Nanobody edits against a MORN repeat protein

An arginine on a loop, beside strands rich in tyrosine and phenylalanine, marked out this site on a MORN repeat variant from Candidatus Izimaplasma bacterium HR2. The sequence used may be one domain of that protein. Every gain, loss and tie described here was estimated by computation, as was every structure, and none was measured.

Target sequence: MKLKGIDLIGEYTIKYFDDYLEILDENNNRIYYENSYDYWTKREYDECNNEIYFENSDKYWFRKEFDKNNNQIYFEDSDRFWIKREFDKNNNEIYYENSRGIIIGNRPKEVKQYTVAELEKLLNQKIEIIAES

Starting nanobody: QVQLVESGGGLVQAGGSLRLSCAASGAISSLAAMTWFRQAPGKEREFVAAVMLEYGYTTYLPSVKGRFTISRDNAKNTVYLQMSSLKPEDTAVYYCGGSVDEDHLYSGFVDYWGQGTQVTVSS

Predicted structure:
Amino acid sequence: MKLKGIDLIGEYTIKYFDDYLEILDENNNRIYYENSYDYWTKREYDECNNEIYFENSDKYWFRKEFDKNNNQIYFEDSDRFWIKREFDKNNNEIYYENSRGIIIGNRPKEVKQYTVAELEKLLNQKIEIIAES
Amino acid sequence: QVQLVESGGGLVQAGGSLRLSCAASGAISSLAAMTWFRQAPGKEREFVAAVMLEYGYTTYLPSVKGRFTISRDNAKNTVYLQMSSLKPEDTAVYYCGGSVDEDHLYSGFVDYWGQGTQVTVSS
Repeated sequence: MKLKGIDLIGEYTIKYFDDYLEILDENNNRIYYENSYDYWTKREYDECNNEIYFENSDKYWFRKEFDKNNNQIYFEDSDRFWIKREFDKNNNEIYYENSRGIIIGNRPKEVKQYTVAELEKLLNQKIEIIAES
Repeated sequence: QVQLVESGGGLVQAGGSLRLSCAASGAISSLAAMTWFRQAPGKEREFVAAVMLEYGYTTYLPSVKGRFTISRDNAKNTVYLQMSSLKPEDTAVYYCGGSVDEDHLYSGFVDYWGQGTQVTVSS
């Protein structure tokens, strides 16, 4: 059988249905789909079975990146849309930014530390640190 | 179980515009794609437009590309079909379909169907 969107290498399982087929990898992830309307999709997965790449017959694609706890930290697609996310040690989302200008939360920034004396020299004035209410 | 309810159909002059709505309710977290179809009298149901809900990828029947736009609101419970530059051949019952598999965009693969809304375009 000639597939429209993929050349297969390695081990796979093919499932046939009336109007479409699927190809699965060794972990039962769908790596290829093709239907009778000339539409196909293909996907790639990392070693934790997260979907890291998608492409279809219309040349739309996206890719994703995951942290060590399998949180999605990056998304990008062929339409130049992207998303960046950051998570704390408890897997709570603490930062979200996208290519459309939406920013939610505070990305940890490099924090420069100063003594009071250093800050006084930088600002050329005396300062006092006070507590906030 | 997902319920889909279409609205916004009606009678419009050629060259006019309509916006169809498809409101989803029930177990909507299982939906991965939503597709608009249409069926004219005596014809088979045909694909019009689809959206993959997680990623926003959209695709269209070639004859409506540039005239119709599929979109969804911020709540993700409603999908729209904005129809512009309408022609008499766009006359049909328009159906909303929902699928739990994001690759299943075309008729015969959807898991849920609405009851349809009539669009009539007069010359």

Residues are numbered sequentially along each chain, not by an antibody scheme. In the starting model, the nanobody's CDR3 set acidic side chains against the target's Arg30 and Arg43, and laid residues 104 to 109 mostly over target tyrosines. CDR2 covered a patch that included the target's Phe54, Tyr60, Phe62 and Phe75. Each step made one edit to the nanobody and was compared with the parent, the best design up to that point.

Step 1 was Tyr55Trp in CDR2. The tyrosine had rested against the target's Phe62, Lys64 and Phe75 and formed hydrogen bonds with Glu51 and Lys64. The variant ranked worse and was dropped. It could not be placed on the target with confidence, so there were no new contacts to read. Tryptophan is bulkier and lacks the hydroxyl, and either difference may have mattered.

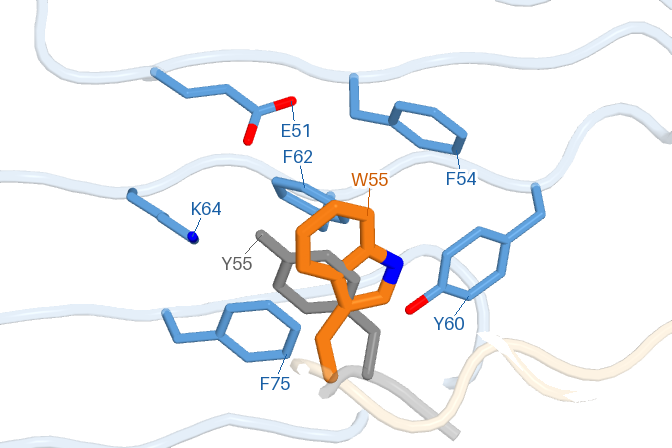
Tyr55Trp near the target's Glu51, Phe62, Lys64 and Phe75, with the old side chain in gray, the new one in orange and target residues in blue. Each close-up shows one of several predicted models, with close polar atoms joined by dashes; a bond that most other predictions lack is treated as absent in the text.

Step 2, Phe109Thr, replaced a CDR3 ring that lay against the target's Asp19 and Tyr20. Predicted affinity increased, and the variant became the parent. The threonine only grazed Tyr20, while the nanobody's Tyr55 gained contact with the target's Tyr60 and lost its hydrogen bond to Glu51. A small polar side chain may be easier to accommodate than a hydrophobic ring beside a charged loop residue such as Asp19.

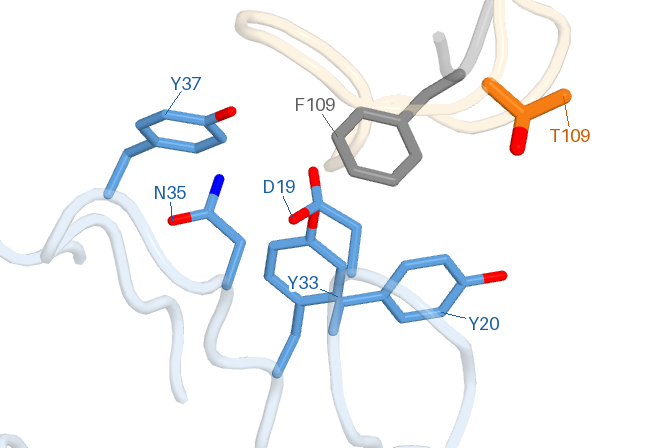
Phe109Thr with the target's Asp19, Tyr20, Tyr33, Asn35 and Tyr37.

Step 3 made Tyr106Ile in CDR3, where the parent's tyrosine leaned on the target's Tyr39. This design outperformed the parent in silico and took its place. Isoleucine kept the Tyr39 contact, and its backbone formed a hydrogen bond with the target's Asn35. The nanobody's Asp101 also no longer sat close to the like charge of the target's Glu22. A compact hydrophobic side chain was apparently enough to cover Tyr39, and may have let the loop settle more comfortably.

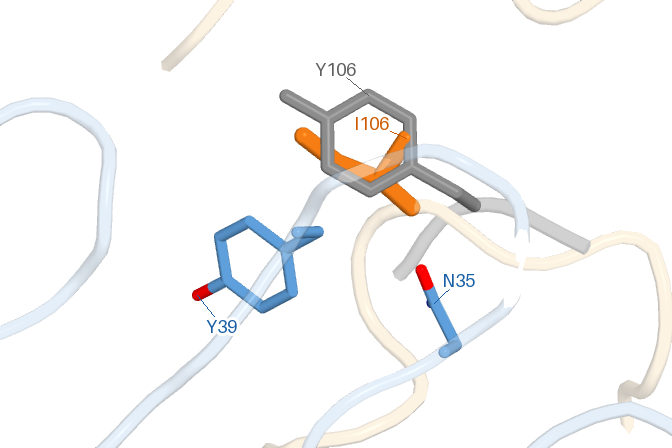
Tyr106Ile beside the target's Asn35 and Tyr39.

Step 4 was Ser99Val, at a CDR3 position with no consistent target contact. Predicted affinity decreased sharply, and the serine stayed. The model gave no reliable arrangement of the complex. Contacts with the target do not explain this, though a branched, nonpolar side chain near the base of CDR3 could have disturbed the loop's shape.

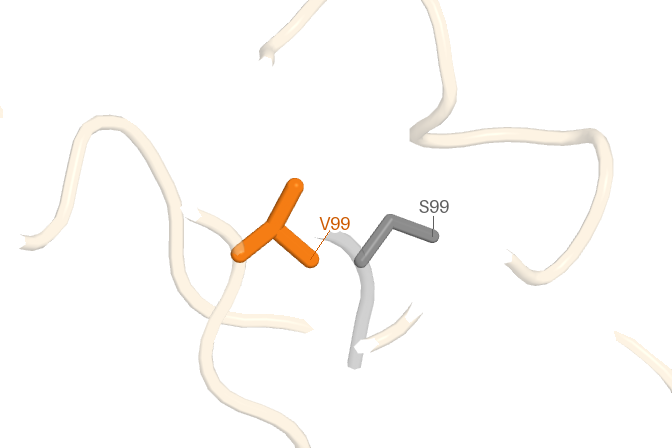
Ser99Val, with no target residue near enough to be drawn.

Step 5, Asp101Glu, lengthened the CDR3 side chain that formed a salt bridge with the target's Arg30. The design ranked far worse and was set aside. Glutamate still made the salt bridge, but the backbone hydrogen bond from the nanobody's Ile106 to the target's Asn35 was gone. Keeping the charge was thus not sufficient. The extra methylene may have forced the loop to adjust in order to keep the pairing.

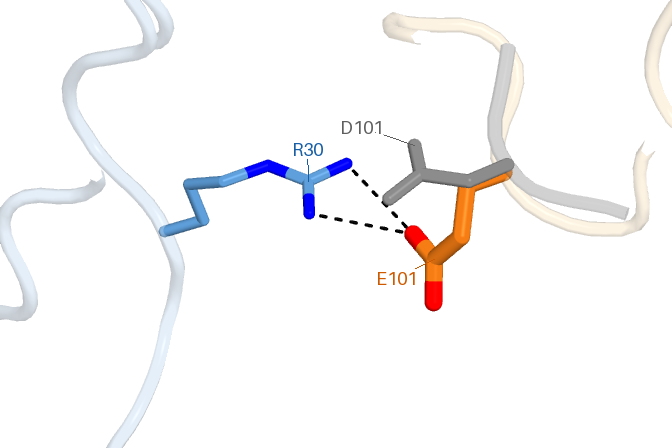
Asp101Glu next to the target's Arg30.

Step 6 made Ala32Gly in CDR1, where the alanine had no lasting contact with the target. The variant ranked better and became the new parent. Glycine made no steady contact either. Elsewhere, the nanobody's Asp101 came close to the target's Glu22 again and Ile106 lost its backbone bond to Asn35. Both changes look unfavorable, so the contacts do not account for the gain. Removing the methyl group might have eased packing or backbone strain within the nanobody.

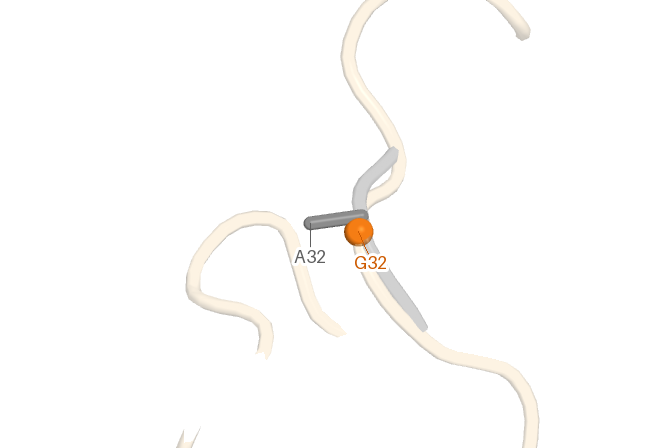
Ala32Gly, which has no target residue close enough to show.

Step 7 was Asp101Asn. In this parent, the aspartate paired with the target's Arg30 while lying near the negative Glu22. The variant underperformed by a wide margin in silico, and aspartate was retained. Asparagine formed hydrogen bonds with both target residues, and the Ile106 backbone bond to Asn35 returned. However, the nanobody's Asp103 no longer nestled against Arg30, and its Leu105 came away from the target's Tyr39. The salt bridge was probably worth more than relief from the nearby like charge.

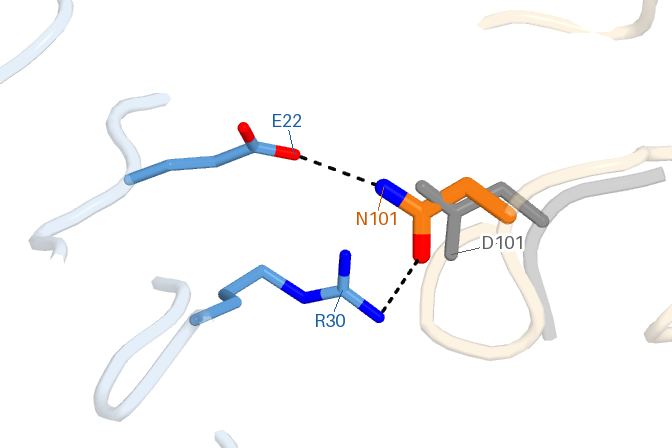
Asp101Asn with the target's Glu22 and Arg30.

Step 8, Ser107Asp, changed a CDR3 serine that touched the target's Tyr37. Predicted affinity decreased, and the edit was not kept. The aspartate made a hydrogen bond to the target's Tyr33 and lay against Asn35 and Tyr37, so the added contacts did not reflect the outcome. One plausible cost was partly burying a carboxylate among neutral residues, with no positive partner to make up for the water it shed.

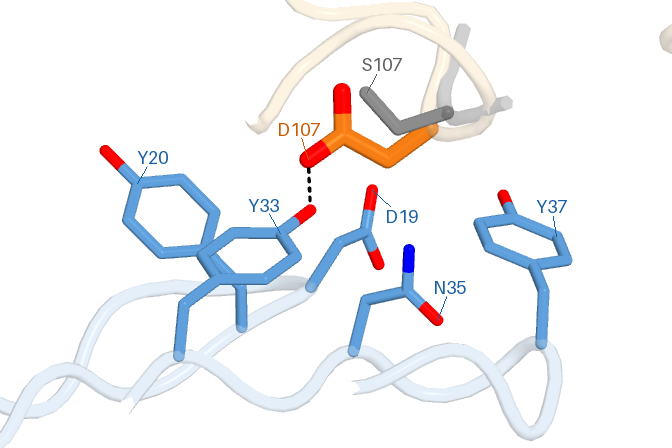
Ser107Asp among the target's Asp19, Tyr20, Tyr33, Asn35 and Tyr37.

Step 9 made Ile106Val, shortening the side chain that rested on the target's Tyr39. The two designs ranked about equally, and the parent kept its isoleucine. Valine held the Tyr39 contact and showed the backbone hydrogen bond to Asn35. Either branched aliphatic residue seemed to suit the position. The Asn35 bond had by now appeared in better, worse and equal designs, which made it a poor guide to ranking.

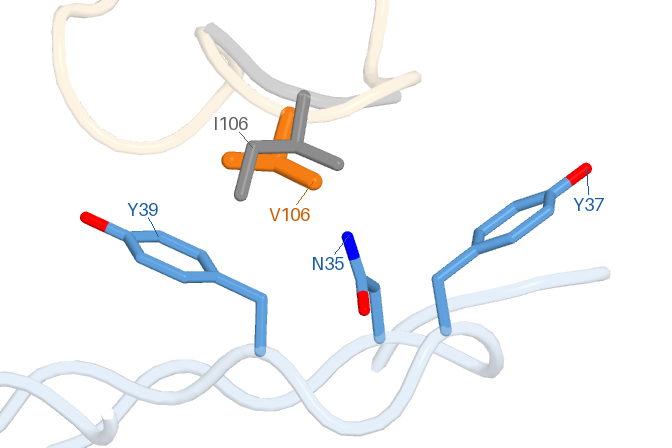
Ile106Val with the target's Asn35, Tyr37 and Tyr39.

Step 10 was Asp101Gln, again at the aspartate that bridged to the target's Arg30 near Glu22. A large decrease in predicted affinity followed, and the parent stood. No trustworthy model of the complex emerged. Glutamine combines the added length of glutamate with the neutrality of asparagine, and all three substitutions fared badly. The position appeared to need both a negative charge and a short reach.

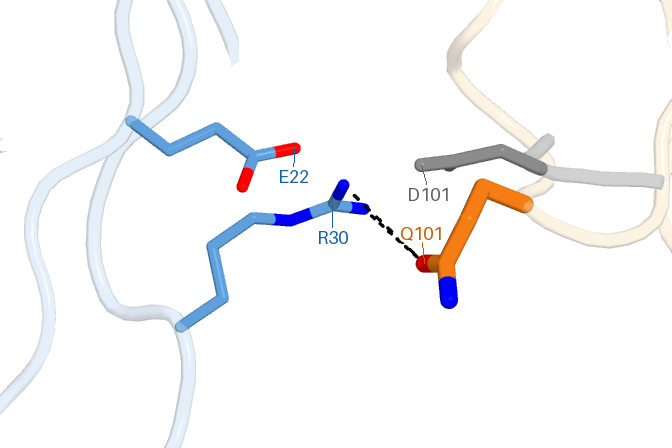
Asp101Gln near the target's Glu22 and Arg30.

Step 11, Leu105Tyr, put a ring in place of the CDR3 leucine that sat against the target's Tyr39. It ranked far worse, so leucine remained. The placement of this nanobody on the target was too uncertain to interpret. A longer, rigid side chain with a polar tip may not have fitted the space beside Tyr39.

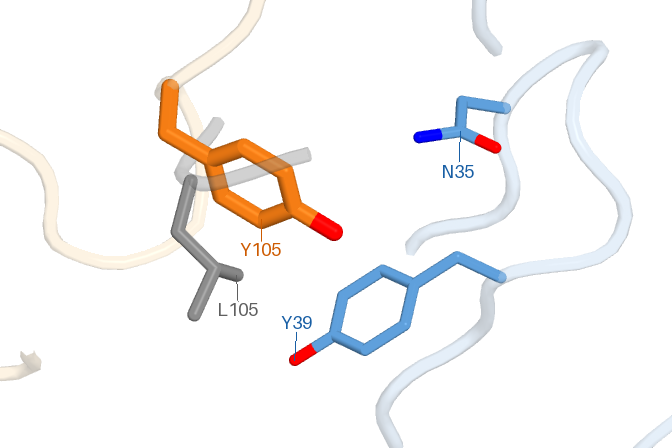
Leu105Tyr alongside the target's Asn35 and Tyr39.

Step 12 made Tyr57Trp in CDR2. The tyrosine had lain against the target's Asp58 and Tyr60, with a hydrogen bond to Asp58. Predicted affinity was essentially unchanged, and the edit was not carried forward. Tryptophan lost the hydrogen bond but spread across the target's Tyr39, Asn56, Asp58 and Tyr60. The broader contact may have offset the missing polar interaction.

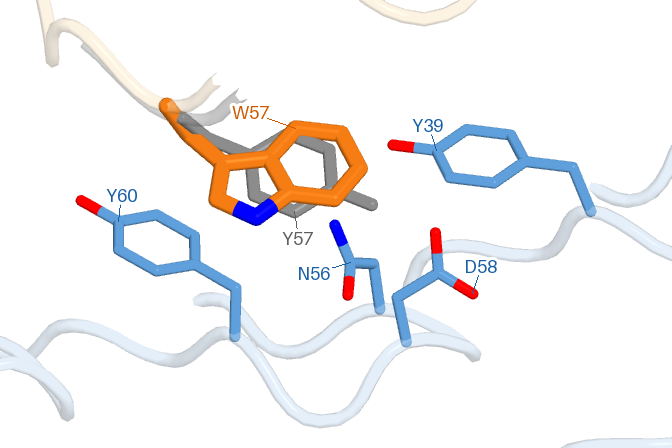
Tyr57Trp with the target's Tyr39, Asn56, Asp58 and Tyr60.

Step 13 was Thr109Asn, where the parent's threonine only brushed the target's Asp19. The variant performed on a par with the parent in silico, and threonine stayed. Asparagine formed a hydrogen bond with Asp19, and the nanobody's His104 gained one to the target's Tyr33. Such bonds may bring little when they merely replace bonds to water. The tie fitted the idea that this position favored a smallish polar residue without depending on a particular contact.

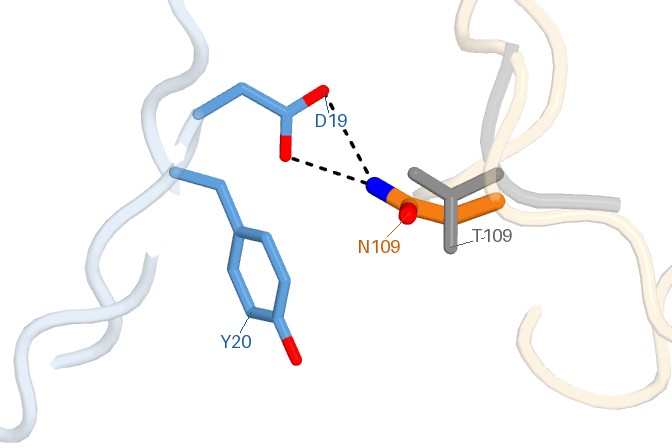
Thr109Asn beside the target's Asp19 and Tyr20.

Step 14, Tyr57Val, removed the ring that covered the target's Asp58 and Tyr60, along with the hydrogen bond to Asp58. The design ranked far worse and was discarded. Valine reached only Tyr60, and the nanobody shifted on the target. Its Phe47 met the target's Tyr37, its Thr59 touched Tyr39 and formed a hydrogen bond with Asp58, and its Ile106 left Tyr39. Since tryptophan had given up the same hydrogen bond without penalty, the large aromatic surface was probably what held this part of the interface in place.

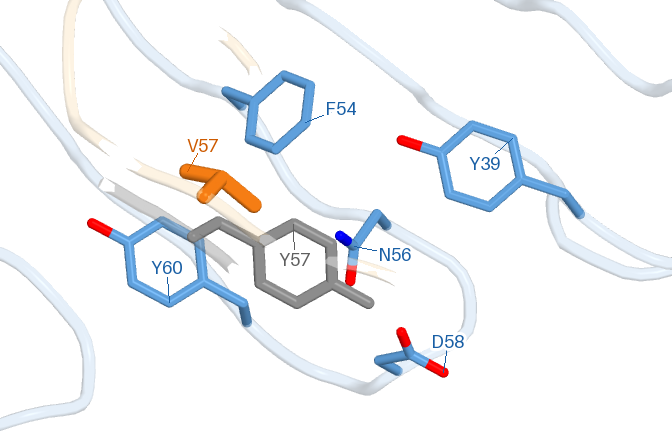
Tyr57Val with the target's Tyr39, Phe54, Asn56, Asp58 and Tyr60.

Step 15 made Tyr55Met. The parent's tyrosine contacted the target's Phe62, Lys64 and Phe75 and had a hydrogen bond to Lys64. The variant underperformed in silico, leaving the parent unchanged. Methionine touched the same residues but made no such bond. Taken with the tryptophan result, this suggested that hydrophobic bulk alone was insufficient, and that tyrosine's ring size, its hydroxyl or both were useful.

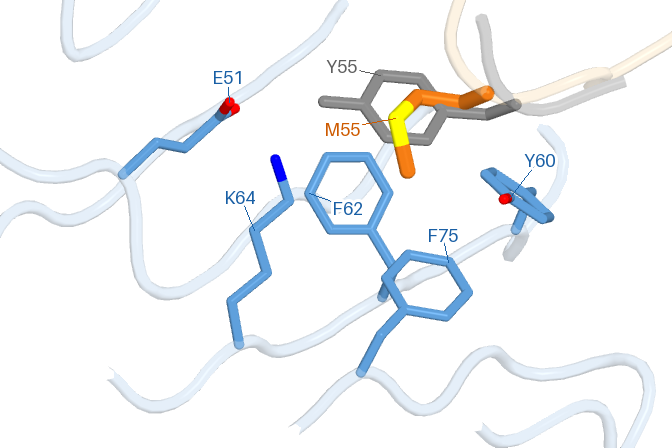
Tyr55Met with the target's Glu51, Tyr60, Phe62, Lys64 and Phe75.

Step 16 was Asp103Glu in CDR3. The aspartate formed salt bridges with the target's Arg30 and Arg43, a hydrogen bond with Thr41 and a backbone hydrogen bond with Tyr33, and it fitted against Arg30, Tyr33 and Thr41. Predicted affinity decreased steeply, and the edit was rejected. Glutamate preserved all of this except the backbone bond, and the nanobody's Glu102 was no longer near the target's like-charged Glu51. Those modest differences hardly explain so large a drop. As at position 101, a longer acid may have reached its partners only with strain.

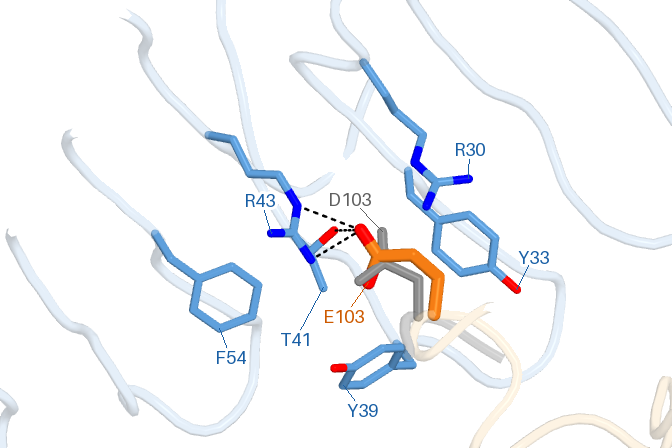
Asp103Glu amid the target's Arg30, Tyr33, Tyr39, Thr41, Arg43 and Phe54.

The best design was the parent from step 6, carrying Ala32Gly/Tyr106Ile/Phe109Thr. It ranked far better than the starting nanobody, and its interface was predicted with confidence.

Final nanobody: QVQLVESGGGLVQAGGSLRLSCAASGAISSLGAMTWFRQAPGKEREFVAAVMLEYGYTTYLPSVKGRFTISRDNAKNTVYLQMSSLKPEDTAVYYCGGSVDEDHLISGTVDYWGQGTQVTVSS

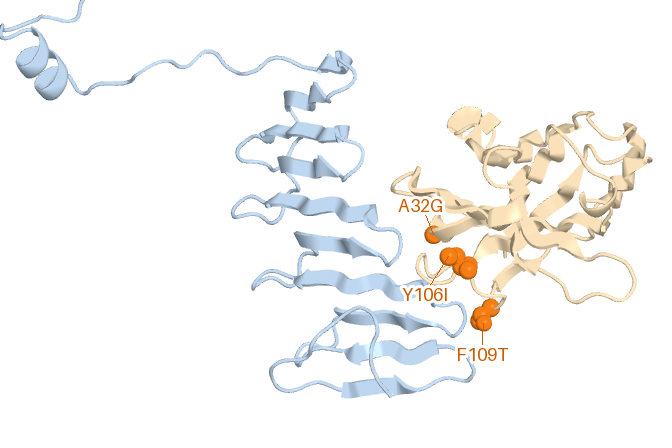
The whole final complex, with the target in pale blue, the nanobody in pale orange and the side chains that differ from the start as orange spheres.

On this target, the predictions favored short acids at nanobody positions 101 and 103, with Asp101 facing the target's Arg30 and Asp103 engaging both Arg30 and Arg43. In CDR2 they favored tyrosine at 55, against the target's Phe62, Lys64 and Phe75, and a large aromatic at 57, over Asp58 and Tyr60. The target's Tyr39 was best served by aliphatic side chains, leucine at 105 and isoleucine or valine at 106. Threonine or asparagine suited 109, glycine beat alanine at 32, and serine was preferred at 99 and 107. The nanobody's Met52, Glu102 and His104 also contacted the target but were never varied.

The predictions argued against lengthening either aspartate, neutralizing 101, shrinking 57 to valine, or using tryptophan or methionine at 55. They also disfavored tyrosine at 105 or 106, phenylalanine at 109, valine at 99 and an unpaired acid at 107. Every accepted edit made a side chain smaller, whereas extra hydrogen bonds alone did not reliably raise predicted affinity.